The target was the DNA/RNA-binding protein Alba-like domain-containing protein of Blepharisma stoltei.

Target sequence: MESEDNTIKVSAKSNPGSYIFEGKEKLKSKGSVAFHAIGGSIVNAVRASERLIDLGYATLTKFETSCIDEKDFNGQPRKVYKVVLQLARTPDFDSIYDEFEKKRATKN

Starting nanobody (VHH), numbered sequentially along the chain: QVQLVESGGGVVQAGGSLRLSCAASGSVSSIFVAAWYRQAPGNVRRLVAAIPIGDNKINYEDSVRGRFTISRDNAENTVSLQMNSLKPEDTAIYYCNVYLKGDDDDDDNSSWGQGTQVTVSS

Modelled complex:
């Protein structure tokens, strides 16, 4: 049956383009994608989400915030803030996706 | 700028296996996704498998999931595609592709190899 695996855990260290790519592929295969990000990685999650929306692949369906209790390097308690950005595929997704891939293939 | 050289294509009987290899050279530090695409006669080039550099998940086209495995060797700057249980519909020119970091978070900055023919006879 349908998998729940529409989640992408966003890292501050990875290139934002990787999350745009992975998000687009998740939208294609699952119809939706959820970016989960904490602390410094939140900017990358917002950038990936906004790019996918701007290109016409998706609409934002959920934006959640939460607070997580963690421990810092010294074992001391600290609060870390988390976001979840959920996107859903637009009706035009397939045509936009296919046209983009056709253009890329002819650039050789 | 990145140059890609594919190898490992050929003719194989249905049910057989092939391993494709793609060697990258040049500005390889700019690569953030490596992928294999294929193009059958009369069709558009379509994604087969992609492996991001970093913690992102590997992506497979549904028709190859469980049969093909993409892997990379960072020390050798190579990406490979192990193709098992090959079917006649897998016949295509297989292209290595890498996405390259650009000024914007744009996913259209990429480089292609010349392609390697895979032919699966029934």

All structures and binding effects described here were computed, and none was measured.

The first mutant, V33→F + G54→L, was built on the starting nanobody as the template. V33, in CDR1, had rested against target F21, and G54, in CDR2, had only grazed target S14. The predictions suggested that the pair would render the binder less potent than the template. The mutant could not be placed reliably on the target, so no new contacts could be assigned. Both swaps added bulk, and crowding was a possible cause, although neither could be blamed individually.

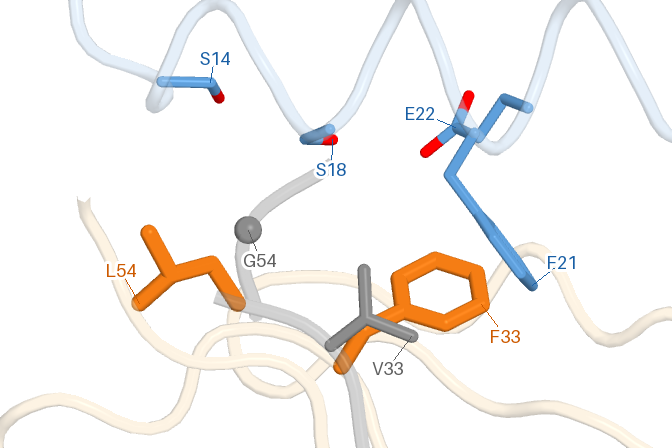
V33→F + G54→L near target S14, S18, F21 and E22, with old side chains in gray, new ones in orange and target residues in blue. The close-ups each come from a single predicted structure, whose polar contacts are dashed; a bond that most other predictions lack is treated as absent in the text.

In F32→D + D107→L, the swaps fell in CDR1 and CDR3. F32 had lain against target N15, G17 and S18, at the start of a helix, and its backbone had hydrogen-bonded to S18. D107 had touched target I20 and formed a salt bridge with target K24. With both swaps engineered in, the target was expected to find the binder a far looser partner. No dependable binding mode emerged. Exchanging an aromatic ring for a small charged group may have removed useful packing, but the salt-bridging aspartate had been replaced at the same time.

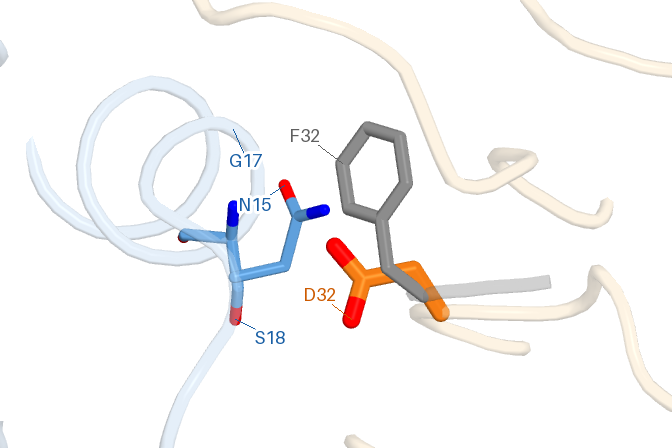
F32→D beside target N15, G17 and S18.

F32→H + D108→E changed the same CDR1 ring together with a CDR3 aspartate that had contacted target F100 and paired with target K107. This mutant gave a large loss of predicted affinity, and its position on the target was uncertain. Histidine is smaller and more polar than phenylalanine, while glutamate keeps the charge of aspartate on a longer side chain. The recurrence of position 32 in unfavorable pairs cast suspicion on it without isolating its effect.

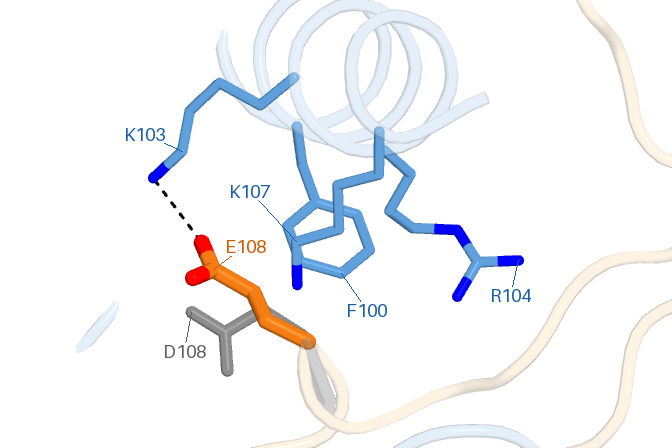
D108→E with target F100, K103, R104 and K107.

N97→W + S110→Y replaced two small polar CDR3 residues, each of which had hydrogen-bonded to R104 on the target's C-terminal helix. The predicted call was sharply reduced binding. Again the modeling did not settle on a complex. Aromatic rings can stack favorably on arginine, but two large rings may have found no room here, and the original hydrogen-bonding groups were gone as well.

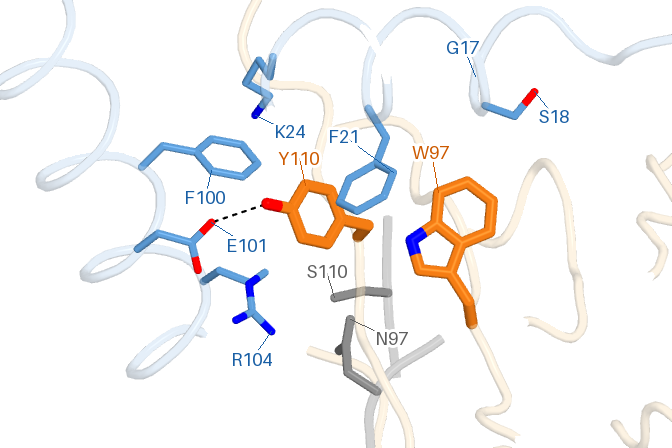
N97→W + S110→Y with target G17, S18, F21, K24, F100, E101 and R104.

D107→W altered only the CDR3 aspartate that had touched target I20 and paired with target K24. Its computed effect on binding was favorable, and the mutant became the template. The tryptophan lay against target I20, F21, K24, L55 and F100, a largely nonpolar patch where several helices met. Covering this surface apparently outweighed the loss of both the K24 salt bridge and the one between binder D108 and target K107. Exposed salt bridges often contribute little because water competes for the charges, whereas a broad ring can shield considerable hydrophobic surface.

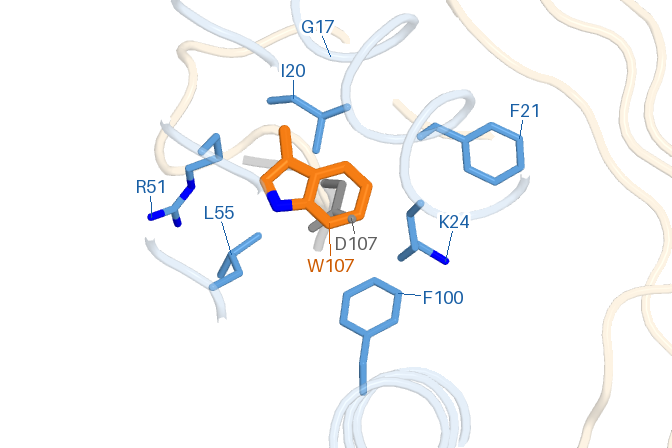
D107→W among target G17, I20, F21, K24, R51, L55 and F100.

N97→T + S110→G returned to the two CDR3 hydrogen-bond partners of target R104. When the pair was modeled, the complex was destabilized relative to the W107 template. T97 kept a hydrogen bond to R104, but G110 hardly reached it. Binder Y37, in the framework, switched its hydrogen bond from R104 to target E101, and W107 lost contact with target L55. New packing of binder N56 on target Y19 and binder Y99 on target F100 evidently did not compensate. A thinner polar network around R104 was a plausible cause, perhaps compounded by the flexibility of glycine.

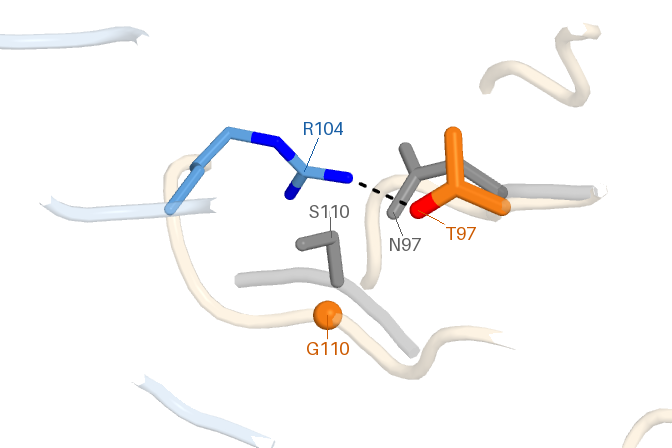
N97→T + S110→G beside target R104.

K101→S + S110→R combined two CDR3 swaps. In the template, K101 had made only marginal contact with target N15, while S110 had hydrogen-bonded to target R104. The calculations indicated that the pair would leave the binder much less potent, and they yielded no trustworthy arrangement of the two proteins. An arginine at 110 would have brought bulk and positive charge close to R104. That reading agreed with the other unfavorable mutants lacking S110, though each had carried a second swap.

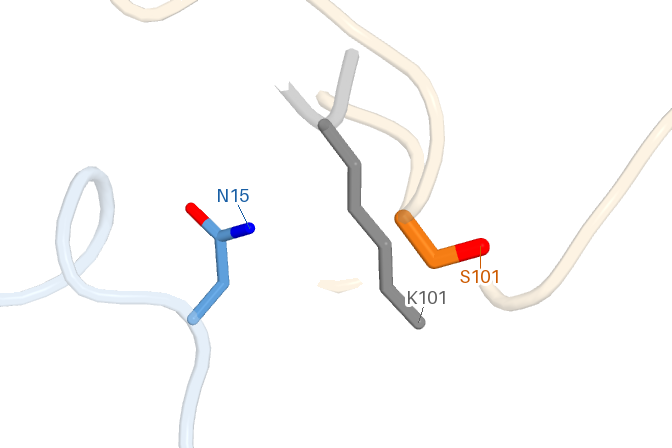
K101→S near target N15, with the mutant laid onto the template's pose.

Y99→R + W107→Y changed two aromatic residues of CDR3. Y99 had packed against target F21 and R104 and hydrogen-bonded to the latter, and W107 had covered the patch around target I20 and F100. The target was predicted to find this mutant a looser partner than the template. R99 still touched F21 and formed a salt bridge with target E101, but it also sat near the like charges of target K24 and R104. Y107 retained only I20. Repulsion and reduced packing could each have contributed.

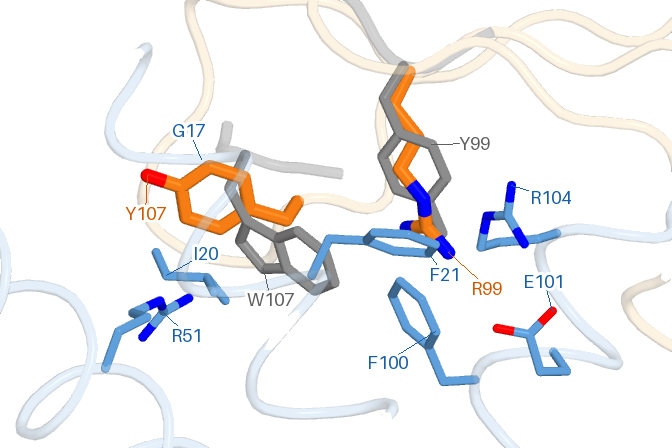
Y99→R + W107→Y with target G17, I20, F21, R51, F100, E101 and R104.

In F32→H + N56→Y, the CDR1 ring that had contacted target N15, G17 and S18 was swapped along with a CDR2 asparagine that had touched and hydrogen-bonded to target E22. Predicted affinity fell steeply, and no credible docked structure was obtained. Both mutants containing H32 had now behaved this way despite having different accompanying swaps. Histidine therefore seemed poorly suited to the site, although a contribution from the bulky Y56 could not be excluded.

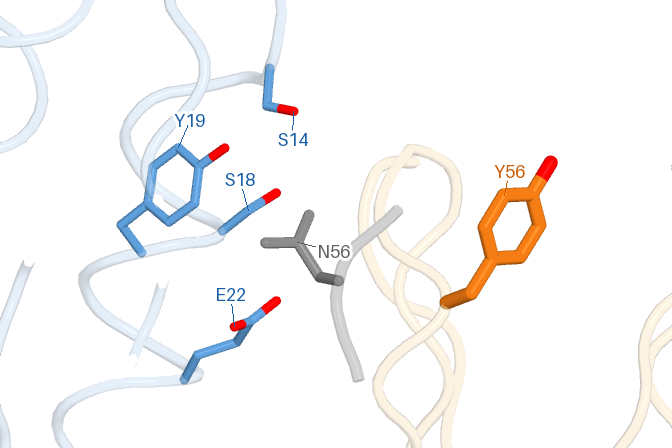
N56→Y near target S14, S18, Y19 and E22, with the mutant laid onto the template's pose.

F32→Y added just a hydroxyl to the ring lying on target N15, G17 and S18. The prediction in this case was reduced binding. Y32 kept the same neighbors, while binder W107 lost its contact with target F21. The hydroxyl may have shifted the fit in this template, but the local contacts offered no clear explanation.

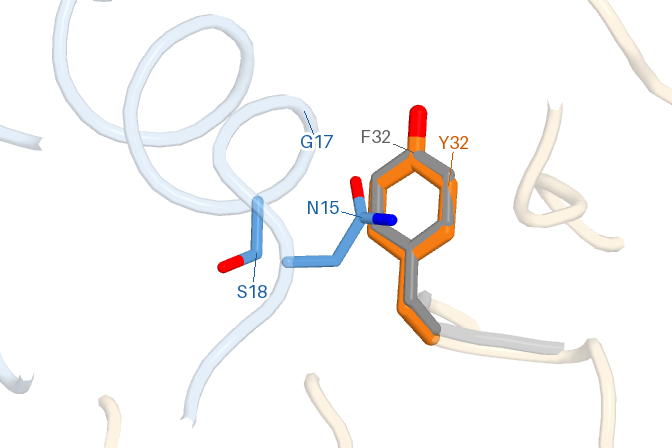
F32→Y beside target N15, G17 and S18.

N56→D + W107→Y replaced the CDR2 hydrogen-bond partner of target E22 and the CDR3 tryptophan on the nonpolar patch. The predicted effect on binding was roughly neutral, and the template was retained. D56 made no persistent contact, and neighboring binder D55 came close to the like charge of E22. Y107 lay against target I20, K24 and F100 and hydrogen-bonded to K24. Either the bond from N56 mattered little or its loss was offset.

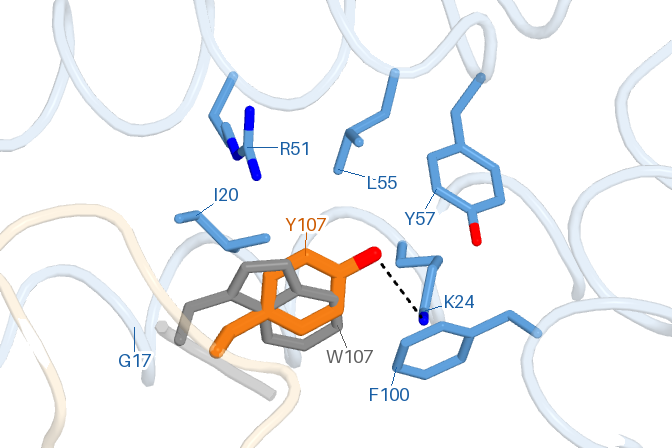
W107→Y with target G17, I20, K24, R51, L55, Y57 and F100.

D104→S + W107→Y paired the same aromatic swap with a change to a CDR3 aspartate. D104 had formed a salt bridge with target R47 and a backbone hydrogen bond with target R51. In the model, the stability of the complex was essentially unaffected. S104 had no lasting contact with the target, while Y107 touched target I20, K24, L55 and F100 and again hydrogen-bonded to K24. The salt bridge to R47 thus appeared dispensable in this setting.

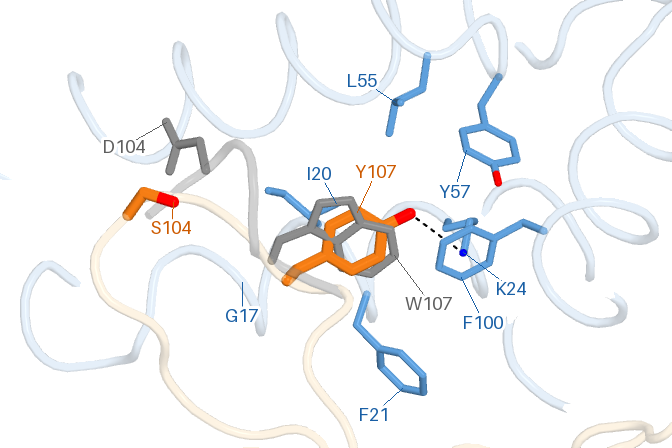
D104→S + W107→Y with target G17, I20, F21, K24, L55, Y57 and F100.

W107→Y was then examined alone, at the position that had contacted target I20, F21, K24, L55 and F100. It was expected to leave the binder about as potent as the template, which kept its tryptophan. Tyrosine gave up L55 but held the rest of the patch and hydrogen-bonded to K24, and the backbone of binder F32 regained its bond to target S18. The polar gains may have balanced the smaller ring. By comparison, N56→D and D104→S appeared close to neutral, and Y99→R was the likely source of the loss in Y99→R + W107→Y.

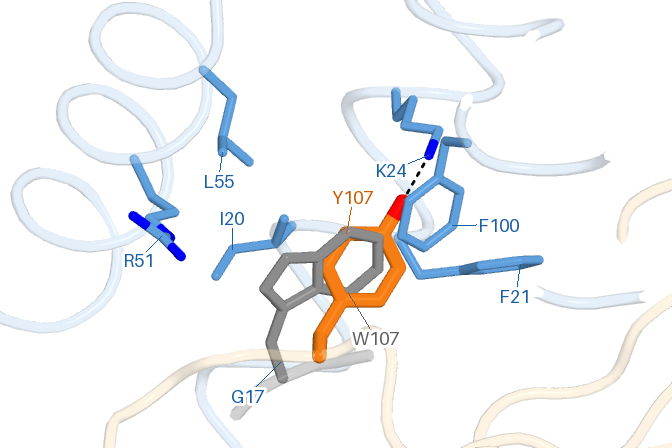
W107→Y among target G17, I20, F21, K24, R51, L55 and F100.

V33→I lengthened, by one carbon, the CDR1 side chain resting on target F21. According to the modeling, the target would find this binder a tighter partner, and it became the template, carrying both I33 and W107. I33 still contacted F21, and binder N56 gained packing against target Y19. Isoleucine probably filled the space beside the ring more completely while keeping the branched shape of valine. The phenylalanine tried earlier may have been too large, though it had been accompanied by G54→L.

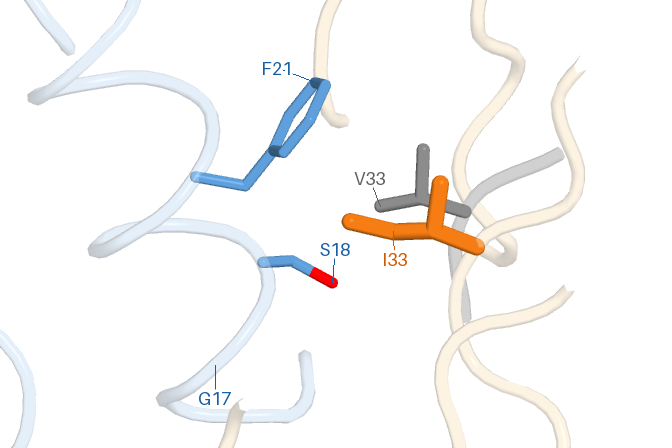
V33→I with target G17, S18 and F21.

D55→N removed the charge from a CDR2 residue that had hydrogen-bonded to S14, in a target loop. The mutant was at approximate parity with the template in predicted affinity and was not carried forward. N55 held no consistent contact, while salt bridges appeared between binder R46 and target D98 and between binder D104 and target R47. Polar contacts at the margins of the interface seemed able to trade off with little net effect.

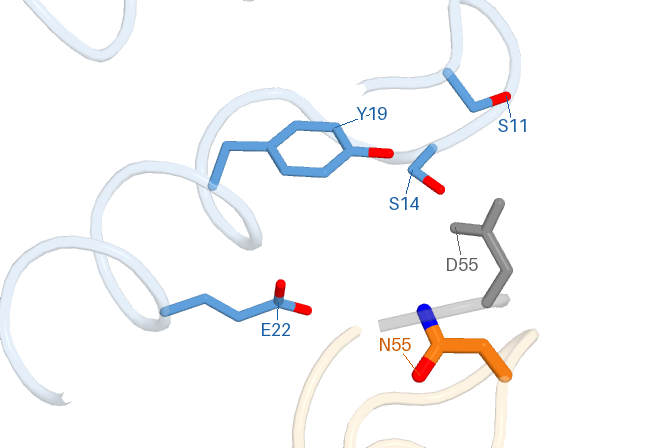
D55→N near target S11, S14, Y19 and E22.

F32→Y + P52→L changed the CDR1 ring on target N15, G17 and S18 and a CDR2 proline that had scarcely reached S18. The computed verdict was enhanced binding, and both swaps entered the template. Y32 kept the contacts of phenylalanine, while L52 extended across target S18, F21 and E22. Binder N56 lost its contacts with target Y19 and its hydrogen bond to E22. Binder K57 formed a salt bridge with E22, although binder D55 also approached that like charge, and binder R46 paired with target D98. Added leucine packing was a plausible explanation, since F32→Y alone had been unfavorable. However, that comparison had used the V33 template and P52→L was never modeled alone, so the credit remained with the pair.

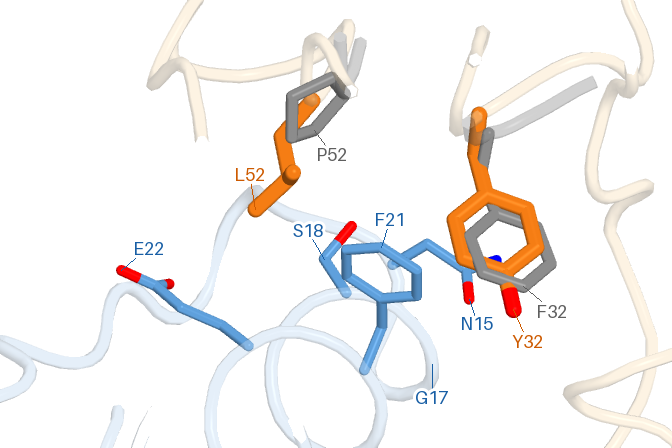
F32→Y + P52→L with target N15, G17, S18, F21 and E22.

The best design overall carried F32→Y + V33→I + P52→L + D107→W. It was predicted to bind far better than the starting nanobody, and its interface was modeled with confidence.

Final sequence: QVQLVESGGGVVQAGGSLRLSCAASGSVSSIYIAAWYRQAPGNVRRLVAAILIGDNKINYEDSVRGRFTISRDNAENTVSLQMNSLKPEDTAIYYCNVYLKGDDDDWDNSSWGQGTQVTVSS

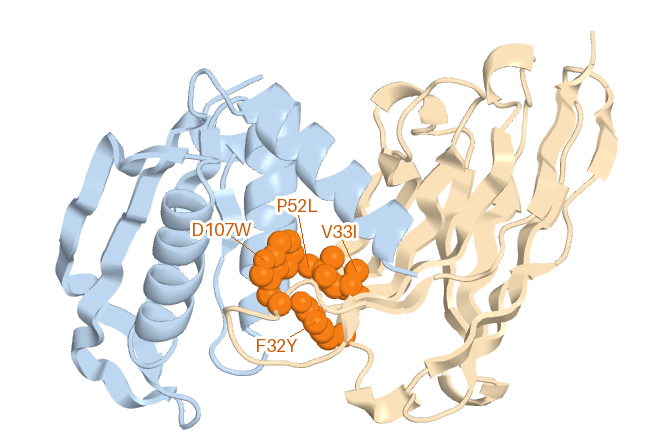
The whole final complex, with the target in pale blue, the binder in pale orange and side chains that differ from the start as orange spheres.

Taken together, the predictions favored close nonpolar packing around target F21 and the adjoining patch formed by I20, L55 and F100. On the binder, this meant tryptophan or tyrosine at 107, isoleucine at 33 and retention of Y99. Position 32 was best served by phenylalanine, or by tyrosine when accompanied by leucine at 52. Around target R104, the predictions favored keeping the neutral hydrogen-bonding network of binder Y37, N97, Y99, S110 and W112, whereas the polar side chains at 55, 56 and 104 tolerated the swaps tried. The features to avoid, inferred mostly from paired swaps, were aspartate or histidine at 32, added bulk at 97 and 110, removal of the serine side chain at 110, and positive charge near target K24 and R104.